# Side-chain changes in a nanobody modelled against a Planctopirus peptidase A2 domain-containing protein

Target sequence: MKGYINDRLEPVLPVYLLGNDDRSLRVEAIIDTGCTTYLVLDHGVIQELGLSPIGTGQYLTADGSLAIGDIFQVDVVTEFGRATVEAYGGGTTTLIGMALLAGFSLRMNIFAGGEVVLEALEDI

Starting nanobody sequence: EVKLVESGGGLVQPGGSLRLSCAASGSVFLLSPTGWYRQTPGKQRDLVADIFTLGSTNYGDSVKGRFTISRDNTKNTVYLQMNSLKPEDTAVYYCYGRRPFRPAYWGQGTQVTVSS

Structure prediction before any mutation:
């Protein structure tokens, strides 16, 4: 699975998200290795997918601050298949956290237009 | 290698209770979702209950209000409290767990029998 480094040196991984009423959205999500949750959804994505919160909670951001957000259940679709995950709502950017990438290797060529490669690891 | 080990099954009278446990070993990651499916002879496995790491749950329609799933992330273990058991709850109960985009892990199953 491949993504790219954007002009701000952010690792982008395009994914499809599935919401209510067969809604789907392709999202240019940013990999955030300092985020230990599965997914953080920006407000626009939540609205377009018609998602309703299932709770609230706190999580740590990459800068060590606490964020408060609603919790959502959402399906993520990639070439590896479909997965249902919990996501926090908040912010202006959809972030992929380390929990979603667990069991994968991540390789990045860190320059604008550089390759981001996600590969499944066996036996973990 | 991830292994799921169920315990707590057995024979119980209608109206009784049982508590199932499922412990995951060999995983460096918490499984999400994790929970139980059940199967009677000649039928497909049906969802009983599952739970995600932040505590969201799903229940099969026939068990809502009677069964409660919970998890202890420090022990990598999930629990199914089964109350008001009925003869139709008789089945093999399989622990189930998953990581995103990976094949499911299944336990060996534990028999639950509800009978006078």
């Amino acid at each position: 699975m491949k993504g790219y480094i954007n002009d701000r040196l952010e690792p982008v991984l395009p994914v499809y998200l599935l919401g209510n009423d067969d809604r789907s959205l392709r999202v240019e999500a940013i990999i955030d290795t300092g985020c230990t949750t599965y997914l953080v959804l920006d407000h626009g994505v939540i609205q377009e997918l018609g998602l309703s919160p299932i709770g609230t909670g706190q999580y740590l951001t990459a800068d060590g601050s606490l964020a408060i957000g609603d919790i959502f259940q959402v399906d993520v679709v990639t070439e590896f298949g479909r997965a249902t995950v919990e996501a926090y709502g908040g912010g202006t950017t959809t972030l992929i956290g380390m929990a979603l990438l667990a069991g994968f290797s991540l390789r990045m060529n860190i320059f604008a237009g550089g390759e981001v490669v996600l590969e499944a690891l066996e036996d973990i | 290698e991830v292994k799921l080990v169920e315990s707590g099954g057995g024979l119980v009278q209608p109206g009784g209770s049982l508590r199932l446990s499922c412990a995951a070993s060999g995983s460096v990651f918490l499984l999400s979702p994790t929970g139980w499916y059940r199967q009677t002879p000649g039928k497909q496995r049906d969802l009983v209950a599952d739970i995600f790491t932040l505590g969201s749950t799903n229940y099969g329609d026939s068990v809502k209000g009677r069964f409660t799933i919970s998890r202890d992330n420090t022990k990598n273990t999930v629990y199914l409290q089964m109350n008001s058991l009925k003869p139709e709850d008789t089945a093999v109960y399989y622990c189930y767990g998953r990581r995103p985009f990976r094949p499911a892990y299944w336990g060996q199953g534990t028999q639950v029998t509800v009978s006078s």

The target is a peptidase A2 domain-containing protein from Planctopirus, possibly a single domain of it. All structures and outcomes described here are computational predictions, not measurements. Numbering is sequential along each chain, rather than by an antibody scheme, and residues belong to the nanobody unless marked as the target's.

The site spans strands, loops and a helical segment. Initially, CDR2 lies against the target's strand residues Ile71, Gln73, Thr84, Glu86 and Tyr88. CDR3 reaches a largely nonpolar region around target Leu100 and Phe104, while CDR1 meets target Ala102 and the terminal Ile124.

## Histidine in place of Arg99, tyrosine in place of Phe101

Relative to the starting design, this mutant strengthens the predicted association. Arg99 hydrogen-bonds to the backbone of target Ile124; histidine instead bonds to the backbone of target Ala99 and Leu100 and packs against target Tyr38 and Leu100. Tyr101 keeps target Thr78, Leu100 and Phe104, but exchanges the other partners of Phe101 for target Met1. Arg98 and Leu30 also gain hydrogen bonds. CDR3 appears to settle differently, although neither change can be credited alone. Both are carried forward.

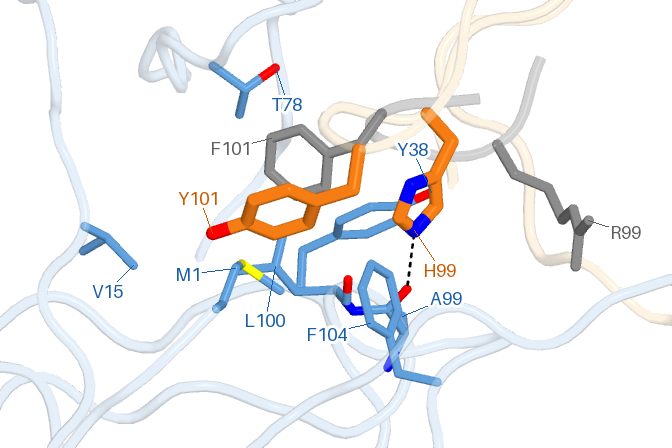
His99 and Tyr101 near target Met1, Tyr38, Leu100 and Phe104, with old side chains gray, new ones orange and target residues blue. Only one of the repeated predictions is pictured each time, with dashes for its possible hydrogen bonds; a bond that most other predictions lack is treated as absent in the text.

## Tyrosine in place of Phe52, glycine in place of Leu54

This pair is predicted to reduce affinity. Tyr52 preserves the packing on target Gln73, Thr84 and Glu86. Gly54 keeps a backbone hydrogen bond to target Glu86 but cannot cover target Ile71 and Tyr88, and Ser56 loses hydrogen bonds. The missing leucine side chain is a plausible cause.

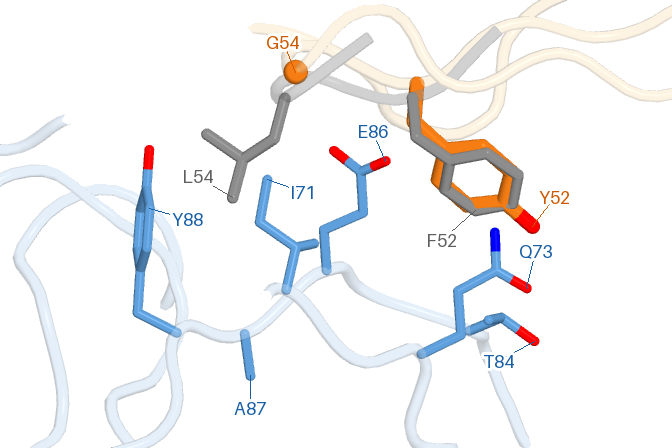
Tyr52 and Gly54 beside target Ile71, Gln73, Glu86 and Tyr88.

## Tyrosine in place of Leu31, phenylalanine in place of Tyr101

In the model, this mutant performs worse than the best design so far. Leu31 grazes target Tyr38, whereas tyrosine finds no lasting partner. Phe101 reaches additional nonpolar residues, including target Leu13, Val15 and Leu118, but His99 loses its bond to target Ala99. Broader packing evidently need not improve the whole interface.

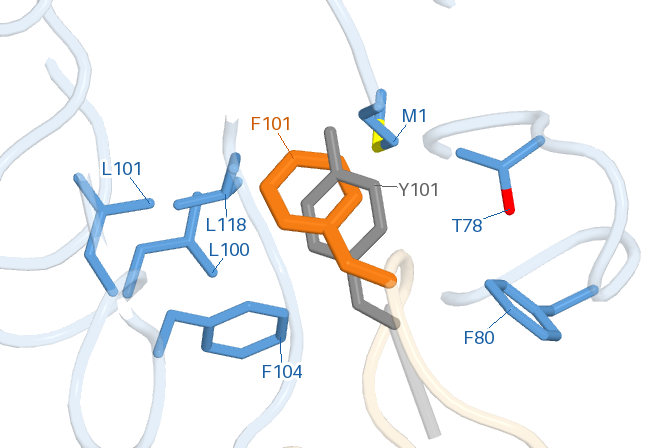
Phe101 among target Met1, Thr78, Leu100 and Phe104.

## Proline in place of Thr53

Predicted binding improves with this change. Threonine makes a backbone hydrogen bond to target Glu86, while proline only brushes target Tyr38 and Glu86; Ser32 gains a bond to the backbone of target Thr84. The proline ring may hold CDR2 in a suitable shape, since its own contacts explain little. Pro53 is retained.

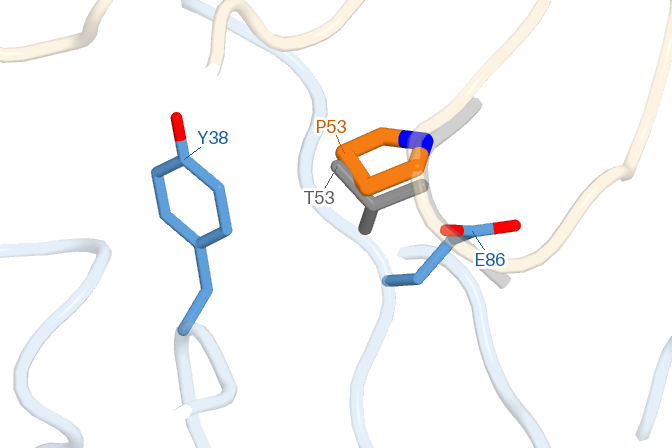
Pro53 near target Tyr38 and Glu86.

## Alanine in place of Pro33, threonine in place of Ser56

Together these changes strengthen the modelled association. Pro33 scarcely reaches target Thr84, and alanine has no stable contact. Thr56 preserves the serine's hydrogen bonds to target Gln73 and Glu86 and adds packing on target Ile54 and Glu86, as its extra methyl group might allow. Glu1 and Ser27 gain bonds to target Ile124, while Leu30 and Ser32 lose theirs elsewhere. The contributions are not separable, and both changes are kept.

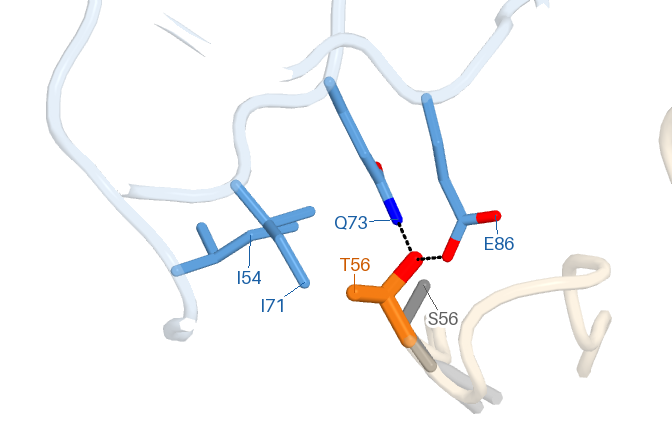
Thr56 beside target Ile54, Gln73 and Glu86.

## Phenylalanine in place of Tyr101

Made alone, this reversion lowers predicted affinity. Both rings pack on target Met1, Thr78, Leu100 and Phe104. The hydroxyl group therefore seems useful, but no hydrogen bond to the target accounts for it.

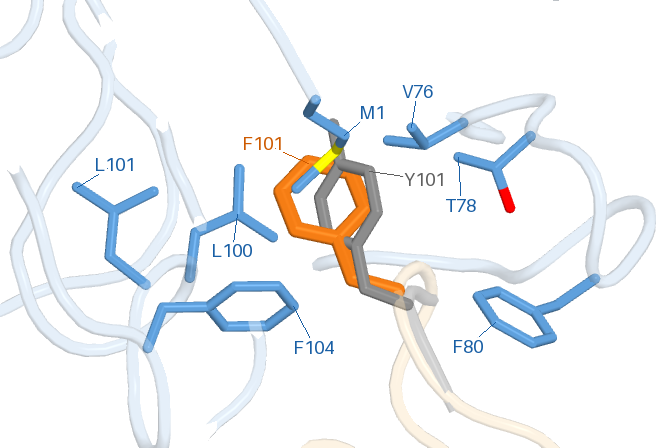
Phe101 with target Met1, Thr78, Leu100 and Phe104.

## Proline in place of Leu54

The predicted performance falls far below that of the best design so far. Leucine packs on target Ile71, Glu86 and Tyr88 and bonds to that glutamate through its backbone. Proline, short and without an amide hydrogen, retains only a marginal contact with the glutamate. Thr56 also loses its bond to target Gln73, suggesting a wider disturbance of the loop.

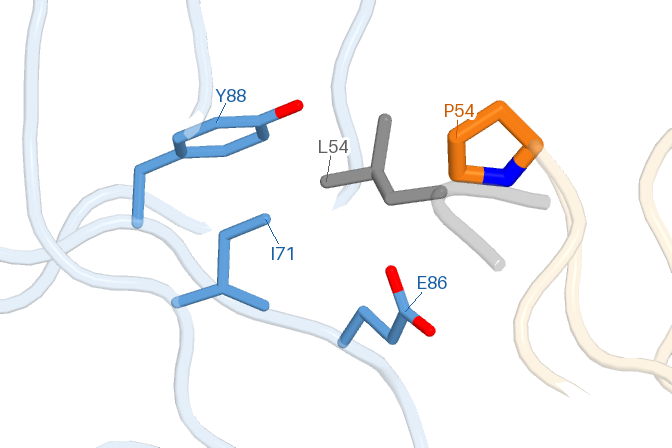
Pro54 facing target Ile71, Glu86 and Tyr88.

## Tryptophan in place of Phe52, serine in place of Pro53

Computed binding deteriorates sharply. Tryptophan keeps target Thr84 and Glu86 but leaves target Gln73, and serine rests against target Tyr38. Thr56 loses its bond to target Gln73 and its backbone bond to target Glu86. Either the larger ring or the removal of proline's constraint could unsettle CDR2.

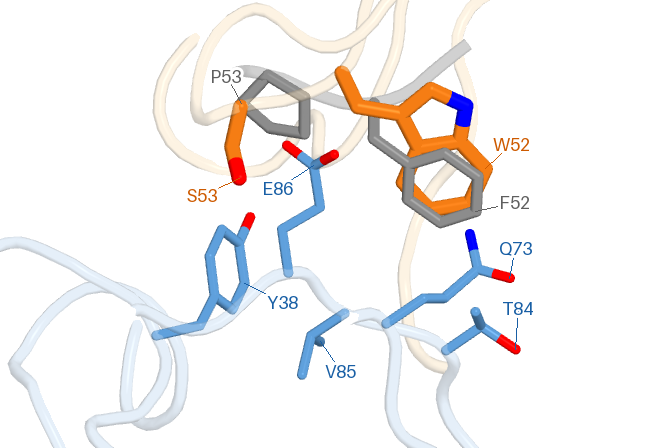
Trp52 and Ser53 near target Tyr38, Gln73, Thr84 and Glu86.

## Phenylalanine in place of Leu30, valine in place of Asn58

This mutant greatly weakens the predicted association. Phe30 keeps target Ile124 and gains a backbone bond to target Tyr38, but gives up target Ala102, and Phe29 slips off target Ile124. Valine cannot reproduce the hydrogen bond from Asn58 to target Gln73. Both CDR1 and CDR2 lose contacts, so the cause remains ambiguous.

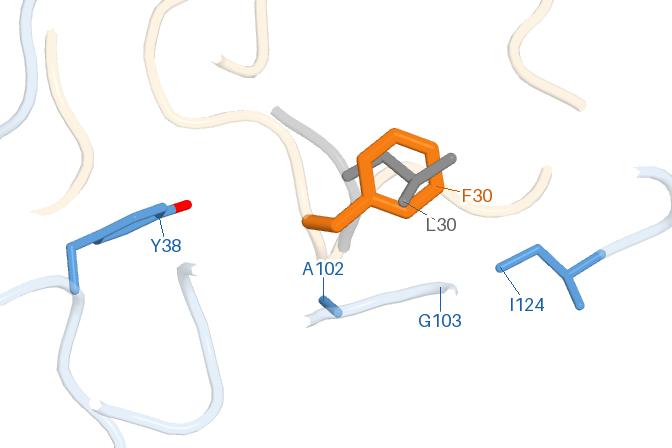
Phe30 near target Tyr38, Ala102 and Ile124.

## Valine in place of Thr56

This change is affinity-reducing in the model. Valine has nearly the shape of threonine and preserves its packing and backbone bond, but the side-chain hydrogen bonds to target Gln73 and Glu86 disappear. The comparison points to the hydroxyl group as the useful feature.

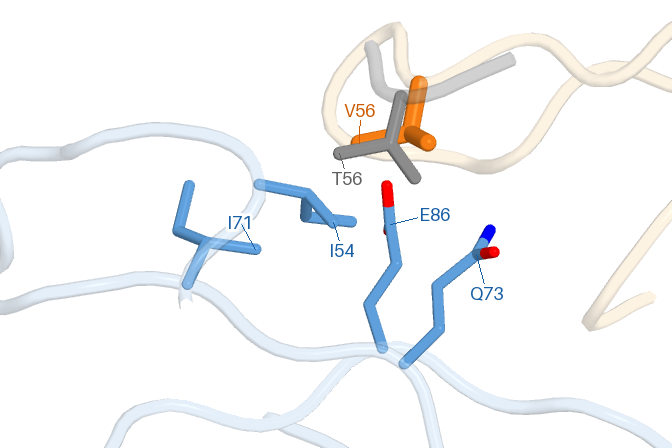
Val56 beside target Ile54, Gln73 and Glu86.

## Arginine in place of Leu54, leucine in place of Arg102

This mutant is predicted to perform much worse than the best design so far. Arg54 hydrogen-bonds to target Tyr88 but abandons target Ile71. Leu102 packs on target Phe104, sacrificing the arginine's bonds to the backbone of target Gly103 and Leu121. Each exchange, nonpolar for polar or the reverse, may be unfavorable.

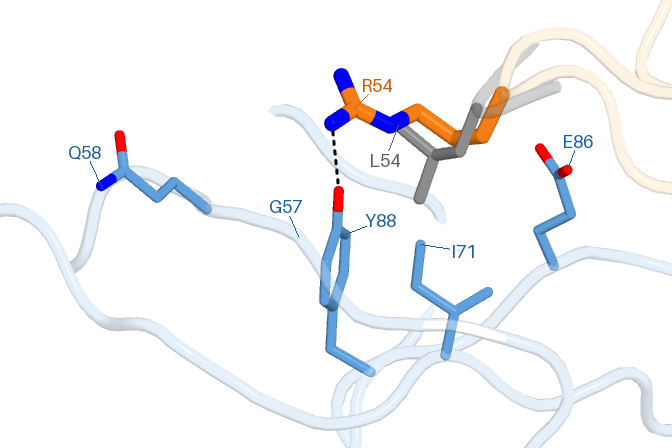
Arg54 near target Ile71, Glu86 and Tyr88.

## Arginine in place of Leu54, histidine in place of Tyr101

Predicted binding declines. Arg54 bonds to target Tyr88 and the backbone of target Gln58, but no longer packs on target Ile71 or Tyr88. His101 keeps the tyrosine's partners with a smaller, more polar ring. The new hydrogen bonds apparently fail to offset reduced nonpolar coverage at one or both positions.

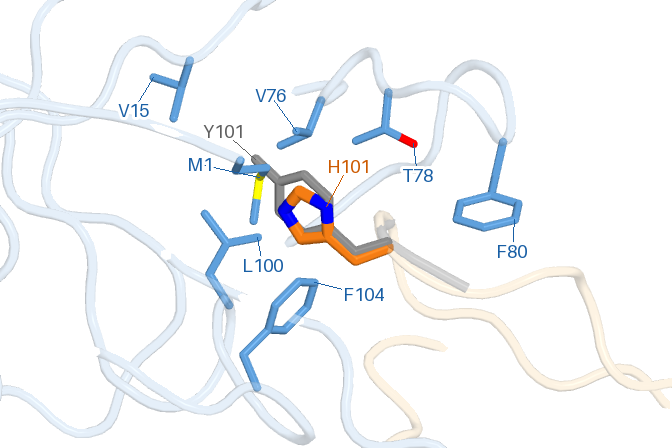
His101 among target Met1, Thr78, Leu100 and Phe104.

## Asparagine in place of Pro103

The modelled association is essentially unaltered. Both residues pack on target Phe80, so this contact seems not to require the proline ring. Pro103 stays in the design.

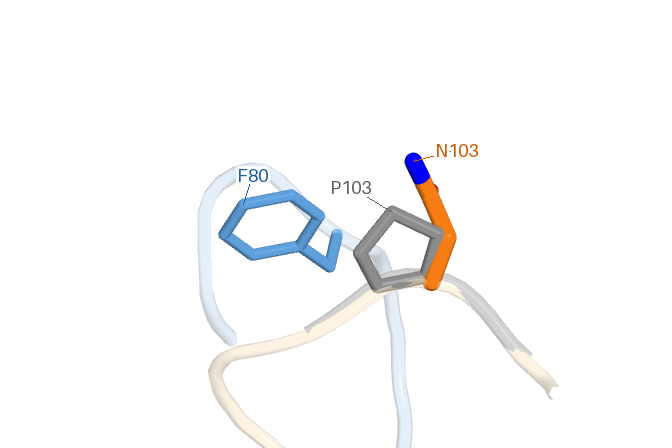
Asn103 beside target Phe80.

## Tryptophan in place of Leu31

This change strongly reduces predicted affinity. The backbone bond to target Tyr38 persists, but the indole adds no packing. Phe29 loses target Ala102 and Ile124, and Glu1 loses its bond to the latter. Although Ser32 gains a bond to target Thr84, the bulky ring probably displaces CDR1 from the target's terminus.

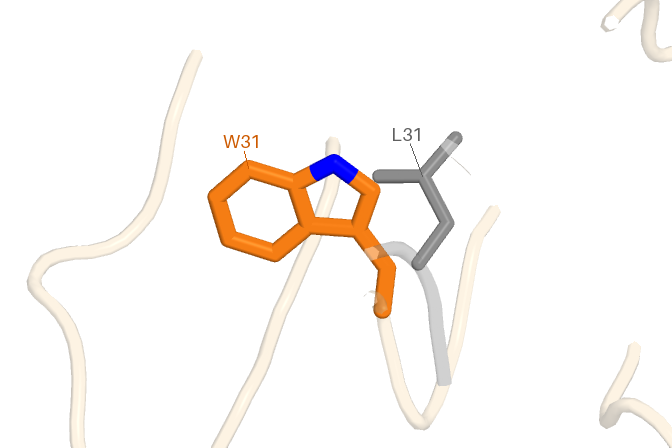
Trp31, with no target residue near enough to be drawn.

## Leucine in place of Phe29, isoleucine in place of Thr57

In the prediction, this mutant is on par with the best design so far. Leu29 trades firm packing on target Ala102 and Ile124 for glancing contacts, while position 57 remains at the fringe of target Gln73. The Phe29 packing may be dispensable, unless isoleucine compensates. Neither change is kept.

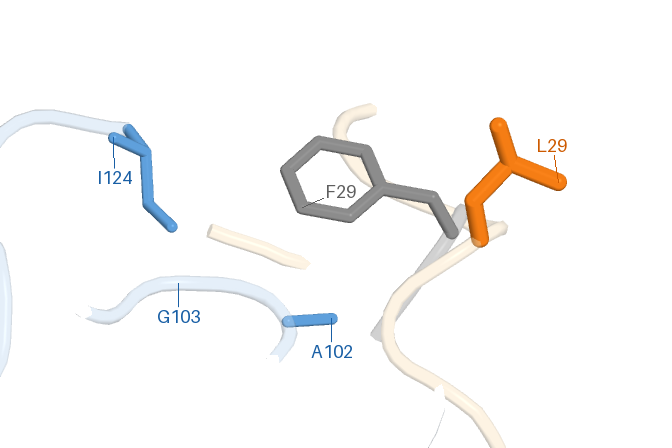
Leu29 near target Ala102, Gly103 and Ile124.

## Valine in place of Tyr101

Computed binding deteriorates markedly. Valine touches the same target residues as tyrosine, but Pro100 loses its packing on target Val76 and its backbone bond to target Thr78, and Leu31 loses its bond to target Tyr38. A short, branched side chain presumably fills this space poorly and shifts its neighbors.

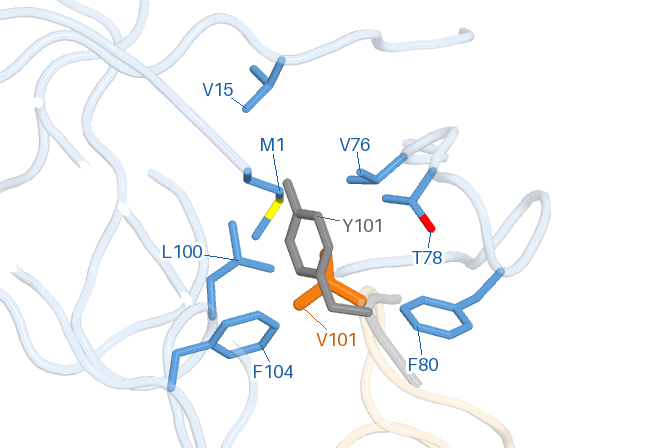
Val101 among target Met1, Thr78, Leu100 and Phe104.

## Arginine in place of Gly55, glutamate in place of Tyr101

These changes severely weaken the predicted association, and the nanobody adopts a different pose. The backbone bond from Gly55 to target Glu86 is lost, and Glu101 leaves its nonpolar surroundings to skim target Gln58 and Tyr88. Burying a carboxylate would be costly, as might adding a side chain at the glycine; either could prompt the move.

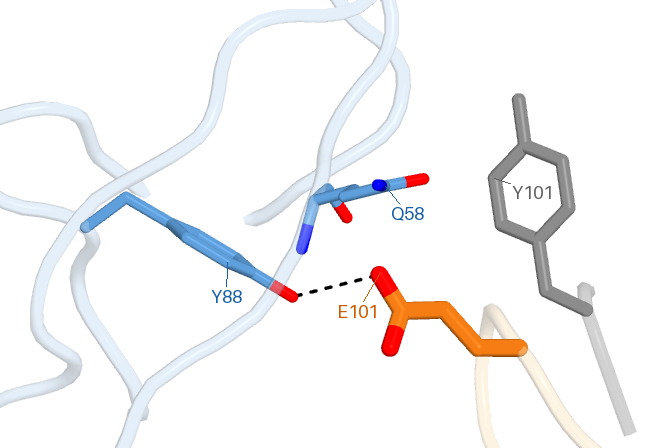
Glu101 near target Gln58 and Tyr88, with the previous nanobody superposed on the new pose.

## Phenylalanine in place of Leu31, valine in place of Phe52

This pair is strongly affinity-reducing in the model. Phe31 keeps the backbone bond to target Tyr38, but Glu1 and Phe29 leave target Ile124, as with tryptophan here. Val52 reaches target Glu86 but no longer Gln73 or Thr84, and Thr56 loses its bond to that glutamine. Excess bulk at 31 and too little at 52 may both contribute.

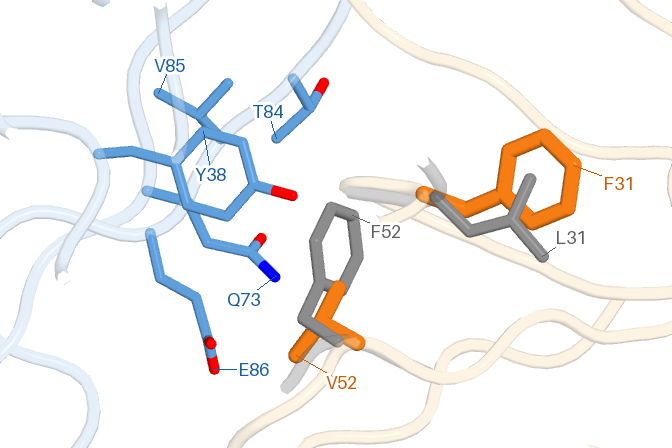
Phe31 and Val52 with target Tyr38, Gln73, Thr84 and Glu86.

## Phenylalanine in place of Thr56

Predicted performance is worse than that of the best design so far. The ring packs on target Ile54, Gly55 and Ile71, but all of the threonine's hydrogen bonds vanish, and Phe52 loses target Gln73. As with valine, nonpolar contact appears a poor substitute for the hydroxyl group.

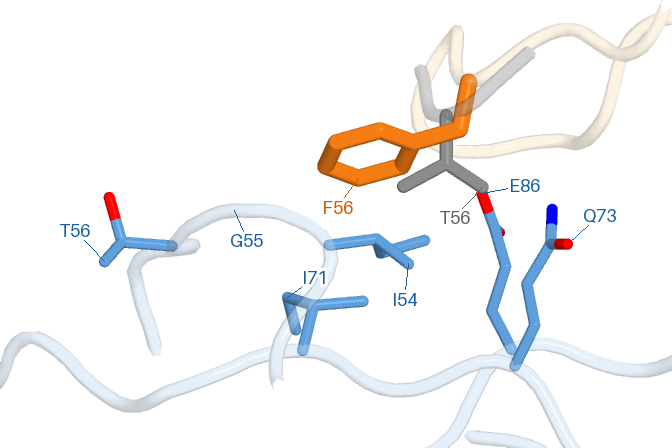
Phe56 near target Ile54, Gly55, Ile71 and Glu86.

## The resulting design and the target's preferences

The best design overall carries Ala33, Pro53, Thr56, His99 and Tyr101. It is predicted to bind far better than the starting nanobody, with a confidently modelled interface.

Final sequence: EVKLVESGGGLVQPGGSLRLSCAASGSVFLLSATGWYRQTPGKQRDLVADIFPLGTTNYGDSVKGRFTISRDNTKNTVYLQMNSLKPEDTAVYYCYGRHPYRPAYWGQGTQVTVSS

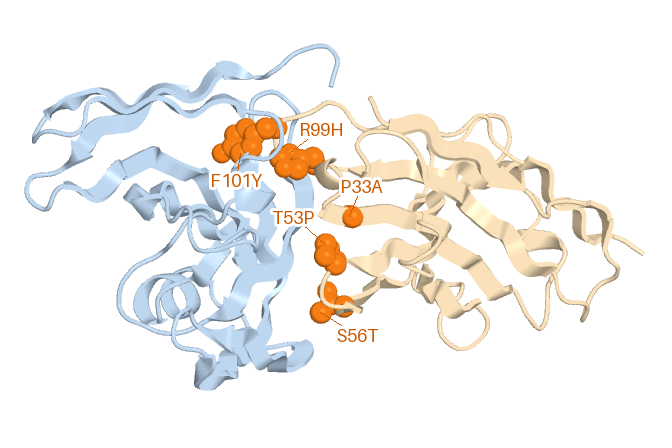
The final complex, with the target pale blue, the nanobody pale orange and the changed side chains as orange spheres.

Along the target's strands, the predictions favor a CDR2 that combines packing with hydrogen bonds to target Gln73 and Glu86. Phe52 and Leu54 supply the packing, Pro53 probably shapes the loop, and Thr56 provides a small side chain with a hydroxyl group. Gly55 and Asn58 add hydrogen bonds, though neither is tested alone.

In CDR3, they favor tyrosine at 101, over phenylalanine or valine, against target Met1, Thr78, Leu100 and Phe104. Pro100 packs alongside, while Arg98, His99 and Arg102 bond to the target's backbone. CDR1 lies against target Tyr38, Ala102 and Ile124, with leucines at 30 and 31. Position 103, and possibly 29 and 57, appear more tolerant.

The predictions argue against aromatic bulk at 31, proline at 54 and nonpolar residues at 56. Less certainly, because the evidence comes from paired changes, they disfavor glycine or arginine at 54, resizing Phe52, removing Arg102 and placing a negative charge at 101.